Shaping an antibody Fv against a bacterial toxin

The starting design was an antibody Fv set against the toxin component of a bacterial toxin-antitoxin system. All structures and binding effects described here were computed, not measured.

Target: MEIHWSDEKNDLLKQKFGFGFERIVIALSEGMLLDDRRHVNIERYAHQRQLVVEIEGYAFIVPYVETERGVFLKTFFPSRKAVRSREQEQTWQ

Starting design: VH: EVQLLESGGGLVQPGGSLRLSCAASGFTLSDYYMNWVRQAPGKGLEWVSSIDFDDGSTYYADSLKGRFTISRDNSKNTLYLQMNSLRAEDTAVYYCARLEYIAFDIWGQGTLVTVSS VL: QSVLTQPPSASGTPGQRVTISCTGTSSNTGIFNYISWYQQLPGTAPKLLIYGNKRRPSGVPNRFSGSKSGTSASLAISGLRSEDFADYYCGTRDSSSDSYVFGGGTRLEIK

Structure prediction before any mutation:
């Protein structure tokens, strides 16, 4: 199973966030997936799904589509939900 | 302290209805996928239903056939399971559970539902 | 429908290491087929032991470890103690139906 993305989009994301899809792949390999769900706007984006991935205590939403060879990551953007609060409360080991 | 406390279980006749509640404390319930998981006496765990933190989308095990409805009241920080058309096979301890990292990280103590004539 | 298969029982003596298997089907596949493990002591609610195939929540001793290869996952318990007598369940998300599945459970006896 392969993970792909647009190199042009990745460059824009690196400029905006300081990291690109490579960091998403690392987080996935580390088991930091919070959710894998259907897109919230099913009528407009019925074929799209969303990953919710934790990076350094923050959640990021990663829209994607399935392909014959794997998945294509479309973009990512932050979510400020509970992951930050939980990380702050769990400061041991 | 993070806790989940279920209530509303009891004895009900086949065909009857029952509403379970799950009060959450120490966290905001609407920030997480919240779930019901049941366990029939002497049997394993069976996922029942989820409600999405984002838009409130709901999901159900196929075995329920539209008989159960998950909901939440954010002002009370409480999750609900409305169970209708109950059958003997629904007899189980019902757990409220929080999902994070694709895993149920917080569980309540459970509430027993017994469906019997 | 996704199926997770566990042996119905396992046993060991204090101080030993045991493993409990959890085997999925190809319908459990996808790049996001993460396995979690739960301990259920007699008369209590389940407790999360392992998430993300191998990660331990805060407070879970390091003698519990998880691994996954392909459609097979394992929970290893080293240094068995009498308090480890419990039922152990694996679980995973079924992304195709947006549902969750558990294995049938493994009863661990300490002899």
């Amino acid at each position: 199973m392969e993970i792909h993305w647009s190199d042009e989009k990745n460059d824009l994301l690196k400029q905006k966030f300081g990291f690109g899809f490579e960091r998403i792949v690392i987080a996935l390999s580390e088991g930091m997936l919070l959710d894998d769900r259907r897109h919230v706007n099913i009528e407009r984006y019925a074929h799209q799904r969303q990953l919710v991935v934790e990076i350094e205590g923050y959640a990021f939403i990663v829209p994607y589509v399935e392909t014959e060879r794997g998945v294509f990551l479309k973009t990512f953007f932050p979510s400020r939900k509970a992951v930050r609060s939980r990380e702050q409360e769990q400061t041991w080991q | 302290e993070v806790q989940l406390l279920e209530s509303g279980g009891g004895l009900v006749q086949p065909g009857g209805s029952l509403r379970l509640s799950c009060a959450a404390s120490g966290f905001t319930l609407s920030d997480y996928y919240m779930n019901w998981v049941r366990q029939a006496p002497g049997k394993g765990l069976e996922w029942v239903s989820s409600i999405d933190f984002d838009d409130g989308s709901t999901y159900y095990a196929d075995s329920l056939k539209g008989r159960f409805t998950i909901s939440r009241d954010n002002s009370k920080n409480t999750l609900y399971l409305q169970m209708n058309s109950l059958r003997a096979e629904d007899t189980a301890v019902y757990y409220c559970a929080r999902l994070e990292y694709i895993a149920f990280d917080i569980w309540g103590q459970g509430t027993l539902v017994t469906v019997s004539s | 429908q996704s199926v997770l298969t566990q042996p119905p029982s396992a046993s060991g003596t204090p101080g030993q290491r045991v493993t409990i298997s959890c085997t999925g089907t190809s319908s459990n596949t996808g790049i996001f087929n993460y396995i979690s493990w739960y301990q259920q002591l007699p008369g209590t609610a389940p407790k999360l032991l392992i998430y993300g195939n191998k990660r331990r929540p805060s407070g879970v001793p390091n003698r519990f470890s998880g691994s996954k290869s392909g459609t097979s996952a394992s929970l290893a318990i080293s240094g068995l103690r009498s308090e480890d007598f419990a039922d152990y369940y694996c679980g995973t998300r079924d992304s195709s139906s947006d549902s969750y599945v558990f294995g049938g459970g493994t009863r661990l006896e300490i002899k």

Numbering is sequential along each chain, not an antibody scheme. Binder residues carry VH or VL, and all others are the target's. VH Y101, VH I102, VL F32 and VL Y34 covered a largely hydrophobic patch around target L28, M32, L33 and L34. Beside it, VH Y33 and VL R93 held target D35.

The first mutant changed D to S at VH position 31, which grazed target K81, and R to Y at VL position 93, which had a salt bridge to D35 and a hydrogen bond to the D36 backbone. It was predicted to grip less firmly than the parent sequence, meaning the best design so far. No reliable pose emerged; the lost charge pair was a plausible but unproven cause.

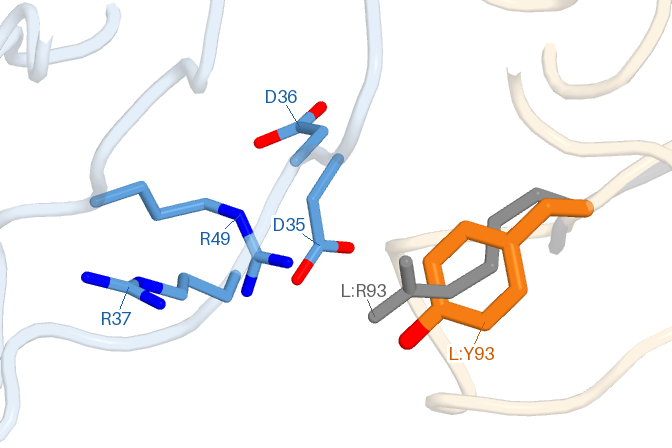
R to Y at VL 93 near target D35 and D36, with the old side chain gray, the new one orange and target residues blue. Only one of the repeated predictions is pictured each time, with dashes for its possible hydrogen bonds; only those that persist from model to model count as bonds in the text.

VH I102 rested against target L33 and L34. With I to W at this position, the mutant performed worse than the parent sequence in the prediction. Its placement was uncertain, but the bulky indole may not have fitted against the two leucines.

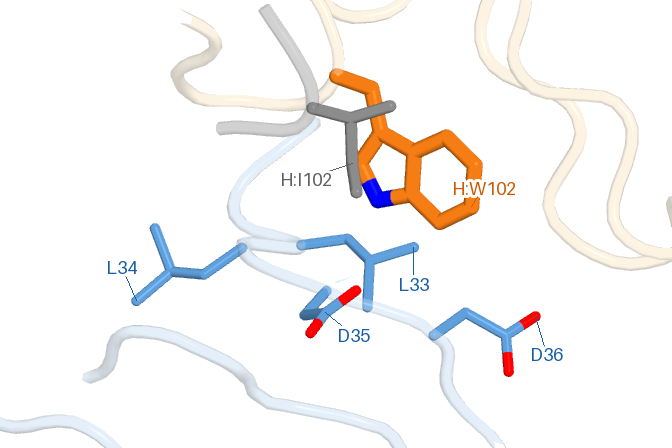
I to W at VH 102, beside target L33 and L34.

Next came D to E at VH position 54, a salt-bridge partner of target R37, and Y to E at VH position 59, which had no steady contact. Predicted binding was essentially unchanged, and the parent sequence stayed. VH E54 kept the bridge and also touched target S79, suggesting that either acid could serve.

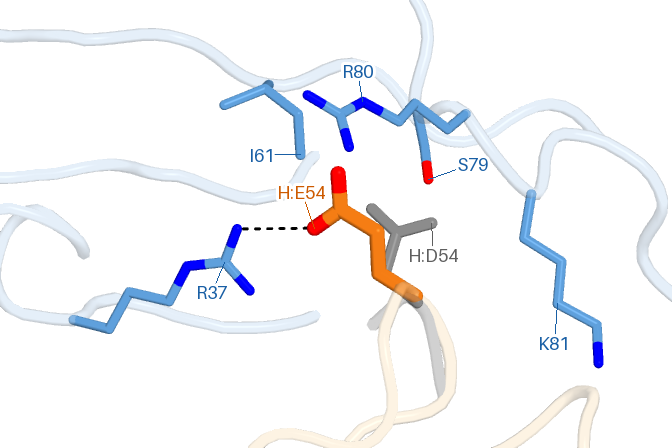
D to E at VH 54 near target R37 and S79, with the old binder laid onto the new pose.

R to Y at VL position 93, the partner of target D35, was then paired with S to D at VL position 95, which hydrogen-bonded to D36. This mutant was expected to bind less strongly. It had no dependable pose, but removing a positive charge and adding a negative one near two aspartates was probably unfavorable.

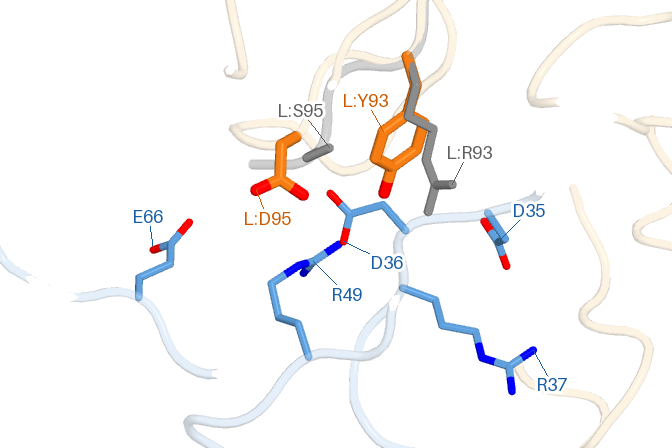
R to Y at VL 93 and S to D at VL 95, laid onto the earlier pose near target D35 and D36.

VL Y100 only brushed target D35. Modeling suggested that with Y to F there the binder retained its affinity, and the mutation was not kept. The phenylalanine made no steady contact, so the hydroxyl seemed dispensable.

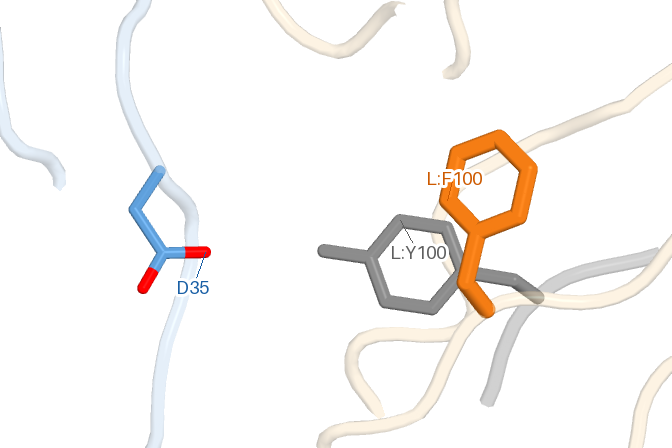
Y to F at VL 100, near target D35.

Another mutant changed R to Y at VH position 98, which skimmed target R86, and F to I at VL position 32, which nestled among L28, L33, L51 and Y64. The computed outcome was a decline in binding. No clear pose was found; branched isoleucine may have fitted poorly, but either mutation could have been responsible.

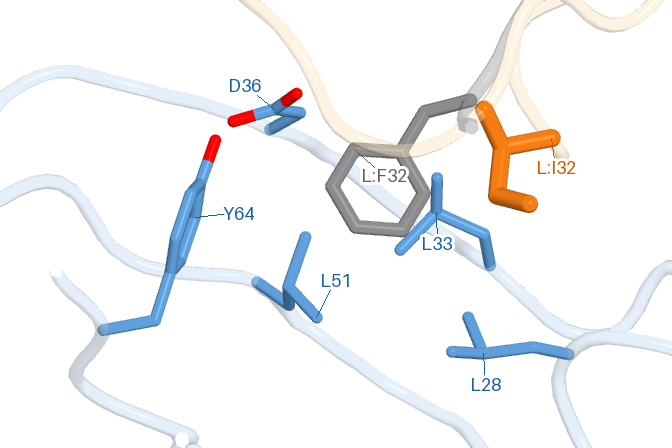
F to I at VL 32, among target L28, L33, L51 and Y64.

S to G at VL position 58, where serine had no lasting contact, yielded a binder predicted to grip about as firmly. Glycine merely grazed target E89 and Q90, consistent with a peripheral site, and was not adopted.

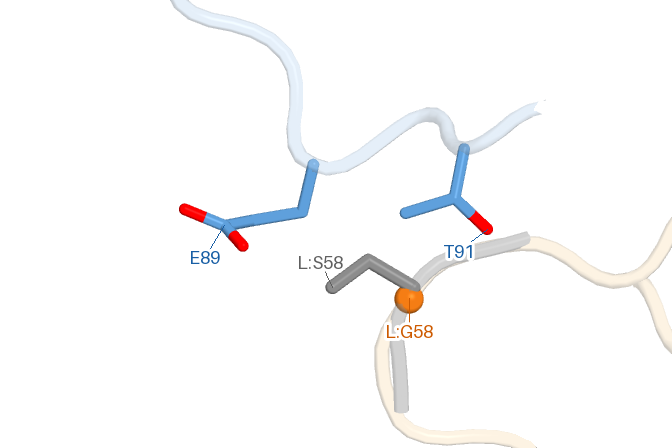
S to G at VL 58 near target E89 and T91, with the old binder laid onto the new pose.

I to L at VH position 102 altered the side chain lying on target L33 and L34. This mutant was predicted to perform better and became the parent sequence. Leucine touched the same two residues, while a salt bridge to target R37 and two hydrogen bonds to D36 disappeared elsewhere. The contacts did not explain the gain, though leucine's shape may have fitted more comfortably.

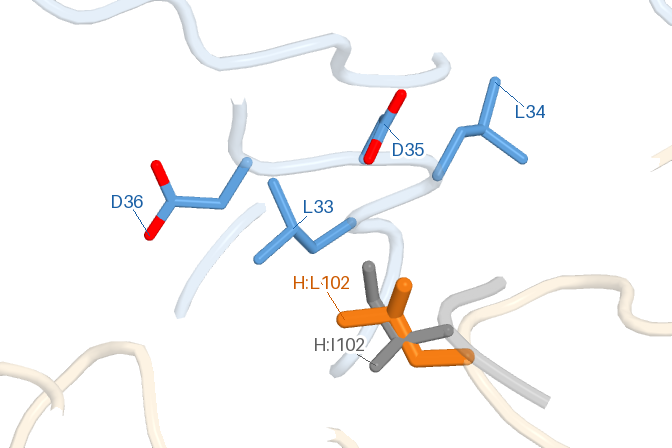
I to L at VH 102, beside target L33 and L34.

In this parent sequence, VH Y101 lay against target M32, L34 and W92 and hydrogen-bonded to E54, while VL F32 touched L28, L51, Y64 and V71. With Y to R at VH position 101 and F to L at VL position 32, predicted binding improved, and both were carried forward. Arginine kept the L34 contact and formed a salt bridge with E54, despite nearby target R86. Leucine sat among target L28, L33 and L51, and VL Y34 gained two hydrogen bonds to the target backbone. The charge pair probably helped, although the two mutations were not separated.

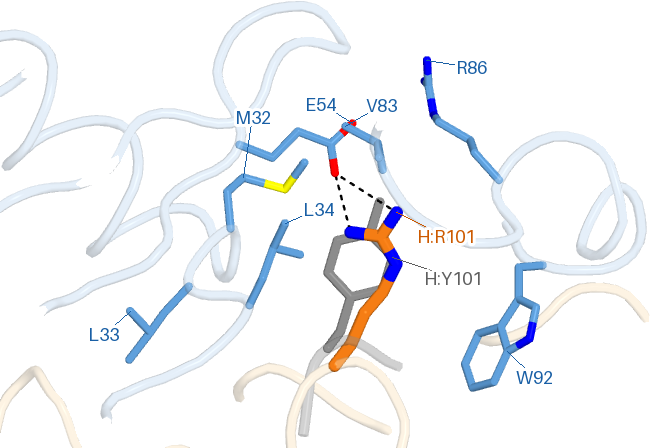
Y to R at VH 101, near target L34, E54 and R86.

VL Y34 now hydrogen-bonded to the backbone of target L28, M32 and L33 and leaned on G31 and L33. Y to N there came with R to I at VL position 56, which had no steady contact. The mutant was expected to bind less strongly. Asparagine scarcely reached the target and was probably too short for those bonds, while VL I56 stayed out of contact.

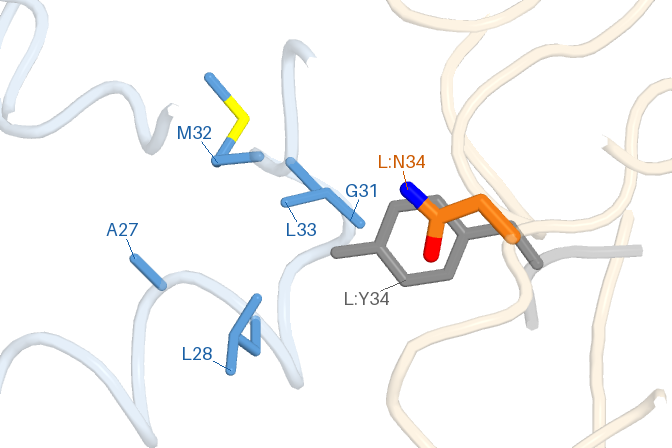
Y to N at VL 34, near target L28, G31, M32 and L33.

F to Y at VH position 53, which touched target R84, was combined with K to G at VL position 54, which formed a salt bridge with E30. Modeling suggested that affinity was retained, and neither was kept. The tyrosine hydrogen-bonded to target D35 and R37 while glycine gave up E30, so a gain may have offset a loss.

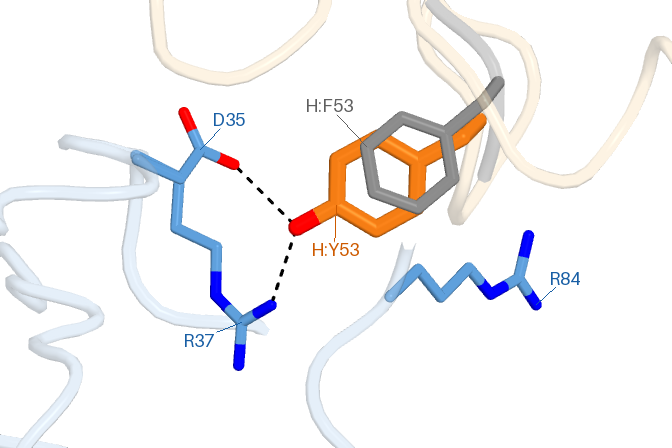
F to Y at VH 53, near target D35, R37 and R84.

A single mutation, Y to L at VL position 34, replaced the tyrosine bonded to the target backbone. The predicted outcome was weaker binding. Leucine still lay against target G31 and L33 but made no hydrogen bonds, implying that hydrophobic contact alone could not replace tyrosine.

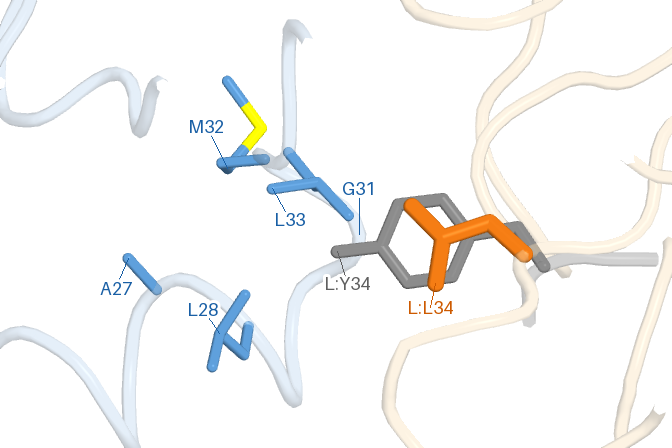
Y to L at VL 34, near target L28, G31, M32 and L33.

R to Y at VH position 98, now without steady contact, accompanied R to N at VH position 101, the partner of target E54 and L34. The resulting binder was predicted to grip far less firmly. It could not be placed reliably; short, neutral asparagine could not have kept the salt bridge, though the other mutation may also have hurt.

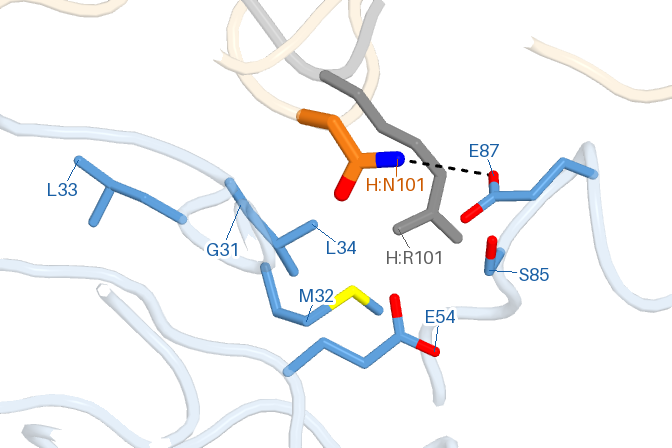
R to N at VH 101, near target L34 and E54.

R to H at VH position 101 changed that partner of target E54 and L34 alone. The mutant performed far worse than the parent sequence in the prediction. Histidine touched M32 and L34 and hydrogen-bonded to E54, but a mostly neutral ring was apparently a poor substitute for a full charge.

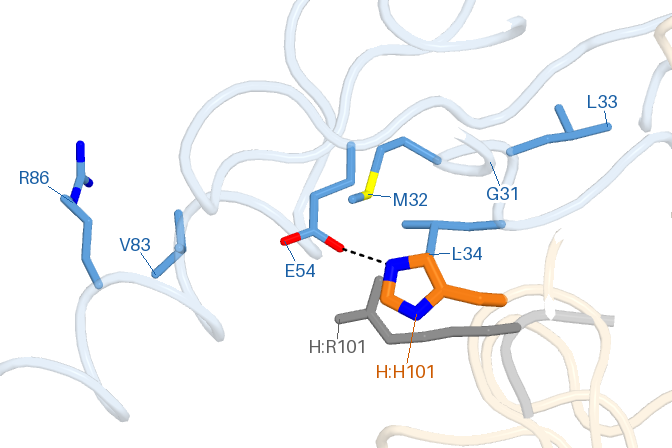
R to H at VH 101, near target M32, L34 and E54.

With R to L at the same salt-bridging VH position 101, predicted binding deteriorated sharply. Leucine rested on target M32 and L34 but left E54 behind. The pose shifted, and VL Y34 lost two backbone hydrogen bonds. New salt bridges from VH D52 and VH D54 to target R37 did not compensate, again suggesting that the E54 pairing mattered.

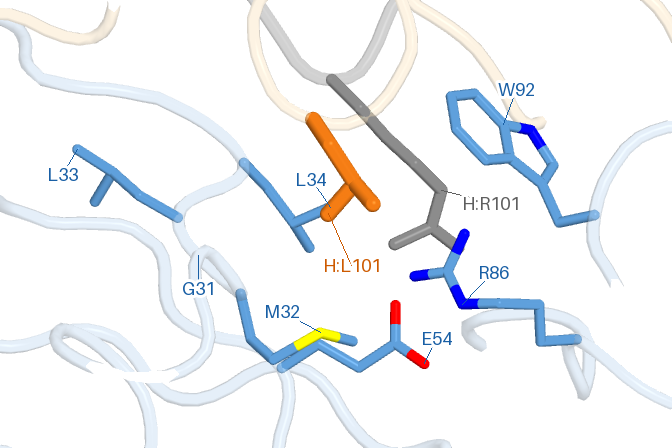
R to L at VH 101, near target M32, L34 and E54.

VH Y33 pressed against target D35 and hydrogen-bonded to it. Y to L there was combined with S to G at the non-contacting VL position 58. This mutant was expected to bind much less strongly, and no trustworthy pose resulted. Since the glycine had been neutral in an earlier parent sequence, losing the tyrosine was the likelier cause.

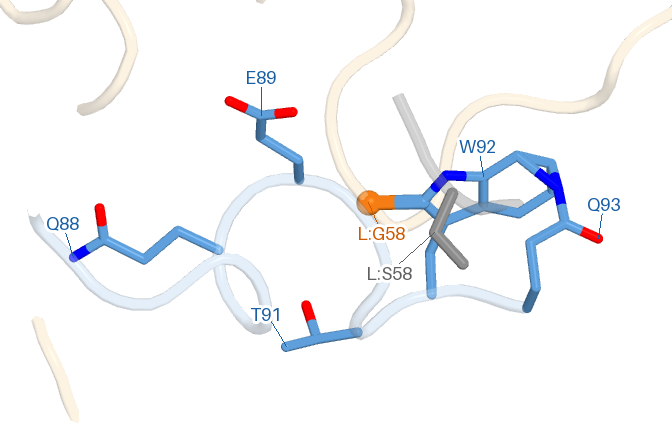
S to G at VL 58, near target E89, T91 and W92.

Y to A at VL position 34, the backbone-binding tyrosine, came with S to D at VL position 58, which lacked steady contact. Modeling suggested that the binder lost affinity. Neither new residue engaged the target and the pose shifted, probably because alanine offered neither ring nor hydroxyl.

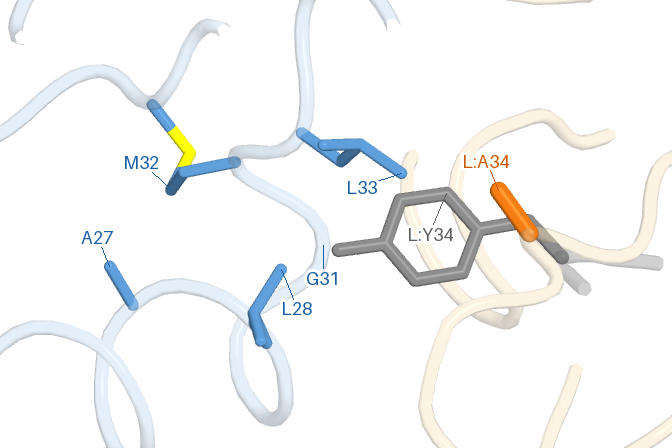
Y to A at VL 34, near target L28, G31, M32 and L33.

K to I at VL position 54, which lay along target E30 and paired with its charge, was joined by D to N at VL position 98, by now without steady contact. The computed outcome was improved binding, and both were kept. Isoleucine still touched E30 without the salt bridge, and asparagine made no steady contact, so the contacts left this gain unexplained.

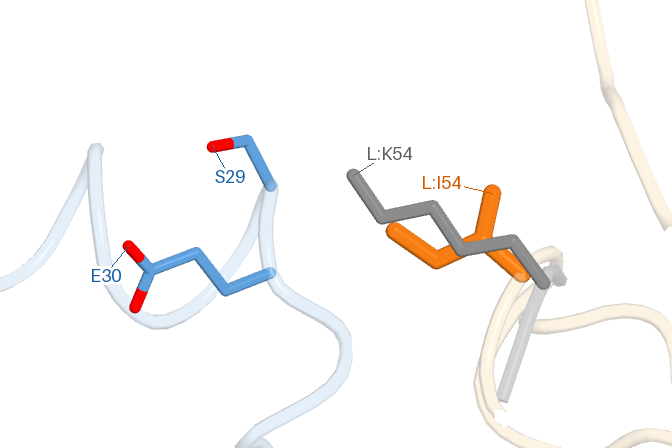
K to I at VL 54, beside target S29 and E30.

That mutant was the best design overall, predicted to bind far better than the start. It carried VH R101, VH L102, VL L32, VL I54 and VL N98.

Final design: VH: EVQLLESGGGLVQPGGSLRLSCAASGFTLSDYYMNWVRQAPGKGLEWVSSIDFDDGSTYYADSLKGRFTISRDNSKNTLYLQMNSLRAEDTAVYYCARLERLAFDIWGQGTLVTVSS VL: QSVLTQPPSASGTPGQRVTISCTGTSSNTGILNYISWYQQLPGTAPKLLIYGNIRRPSGVPNRFSGSKSGTSASLAISGLRSEDFADYYCGTRDSSSNSYVFGGGTRLEIK

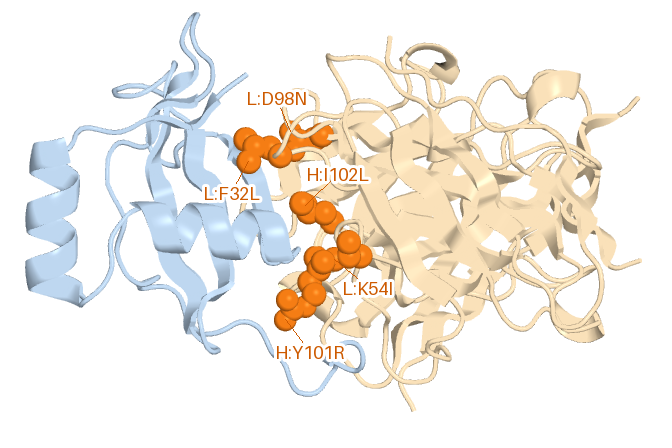
The final complex, with the target pale blue, the binder pale orange and side chains that differ from the start as orange spheres.

The predictions favored a binder that covered the target's leucine patch with moderately sized hydrophobic side chains: VH L102 on L33 and L34, and VL L32, tested only in a pair, among L28, L33 and L51. Around these they favored polar anchors, with the long, positive VH R101 reaching target E54 and, in the final design, E89; VL Y34 bonding to the target backbone; and VH Y33 and VL R93 holding D35, though the evidence for those two came from double mutants. VL I54 and VL N98 were favored as a pair. The changes to avoid, by these predictions, were tryptophan at VH 102, shorter uncharged replacements for VH R101, smaller side chains at VL 34, and the loss of either partner of target D35.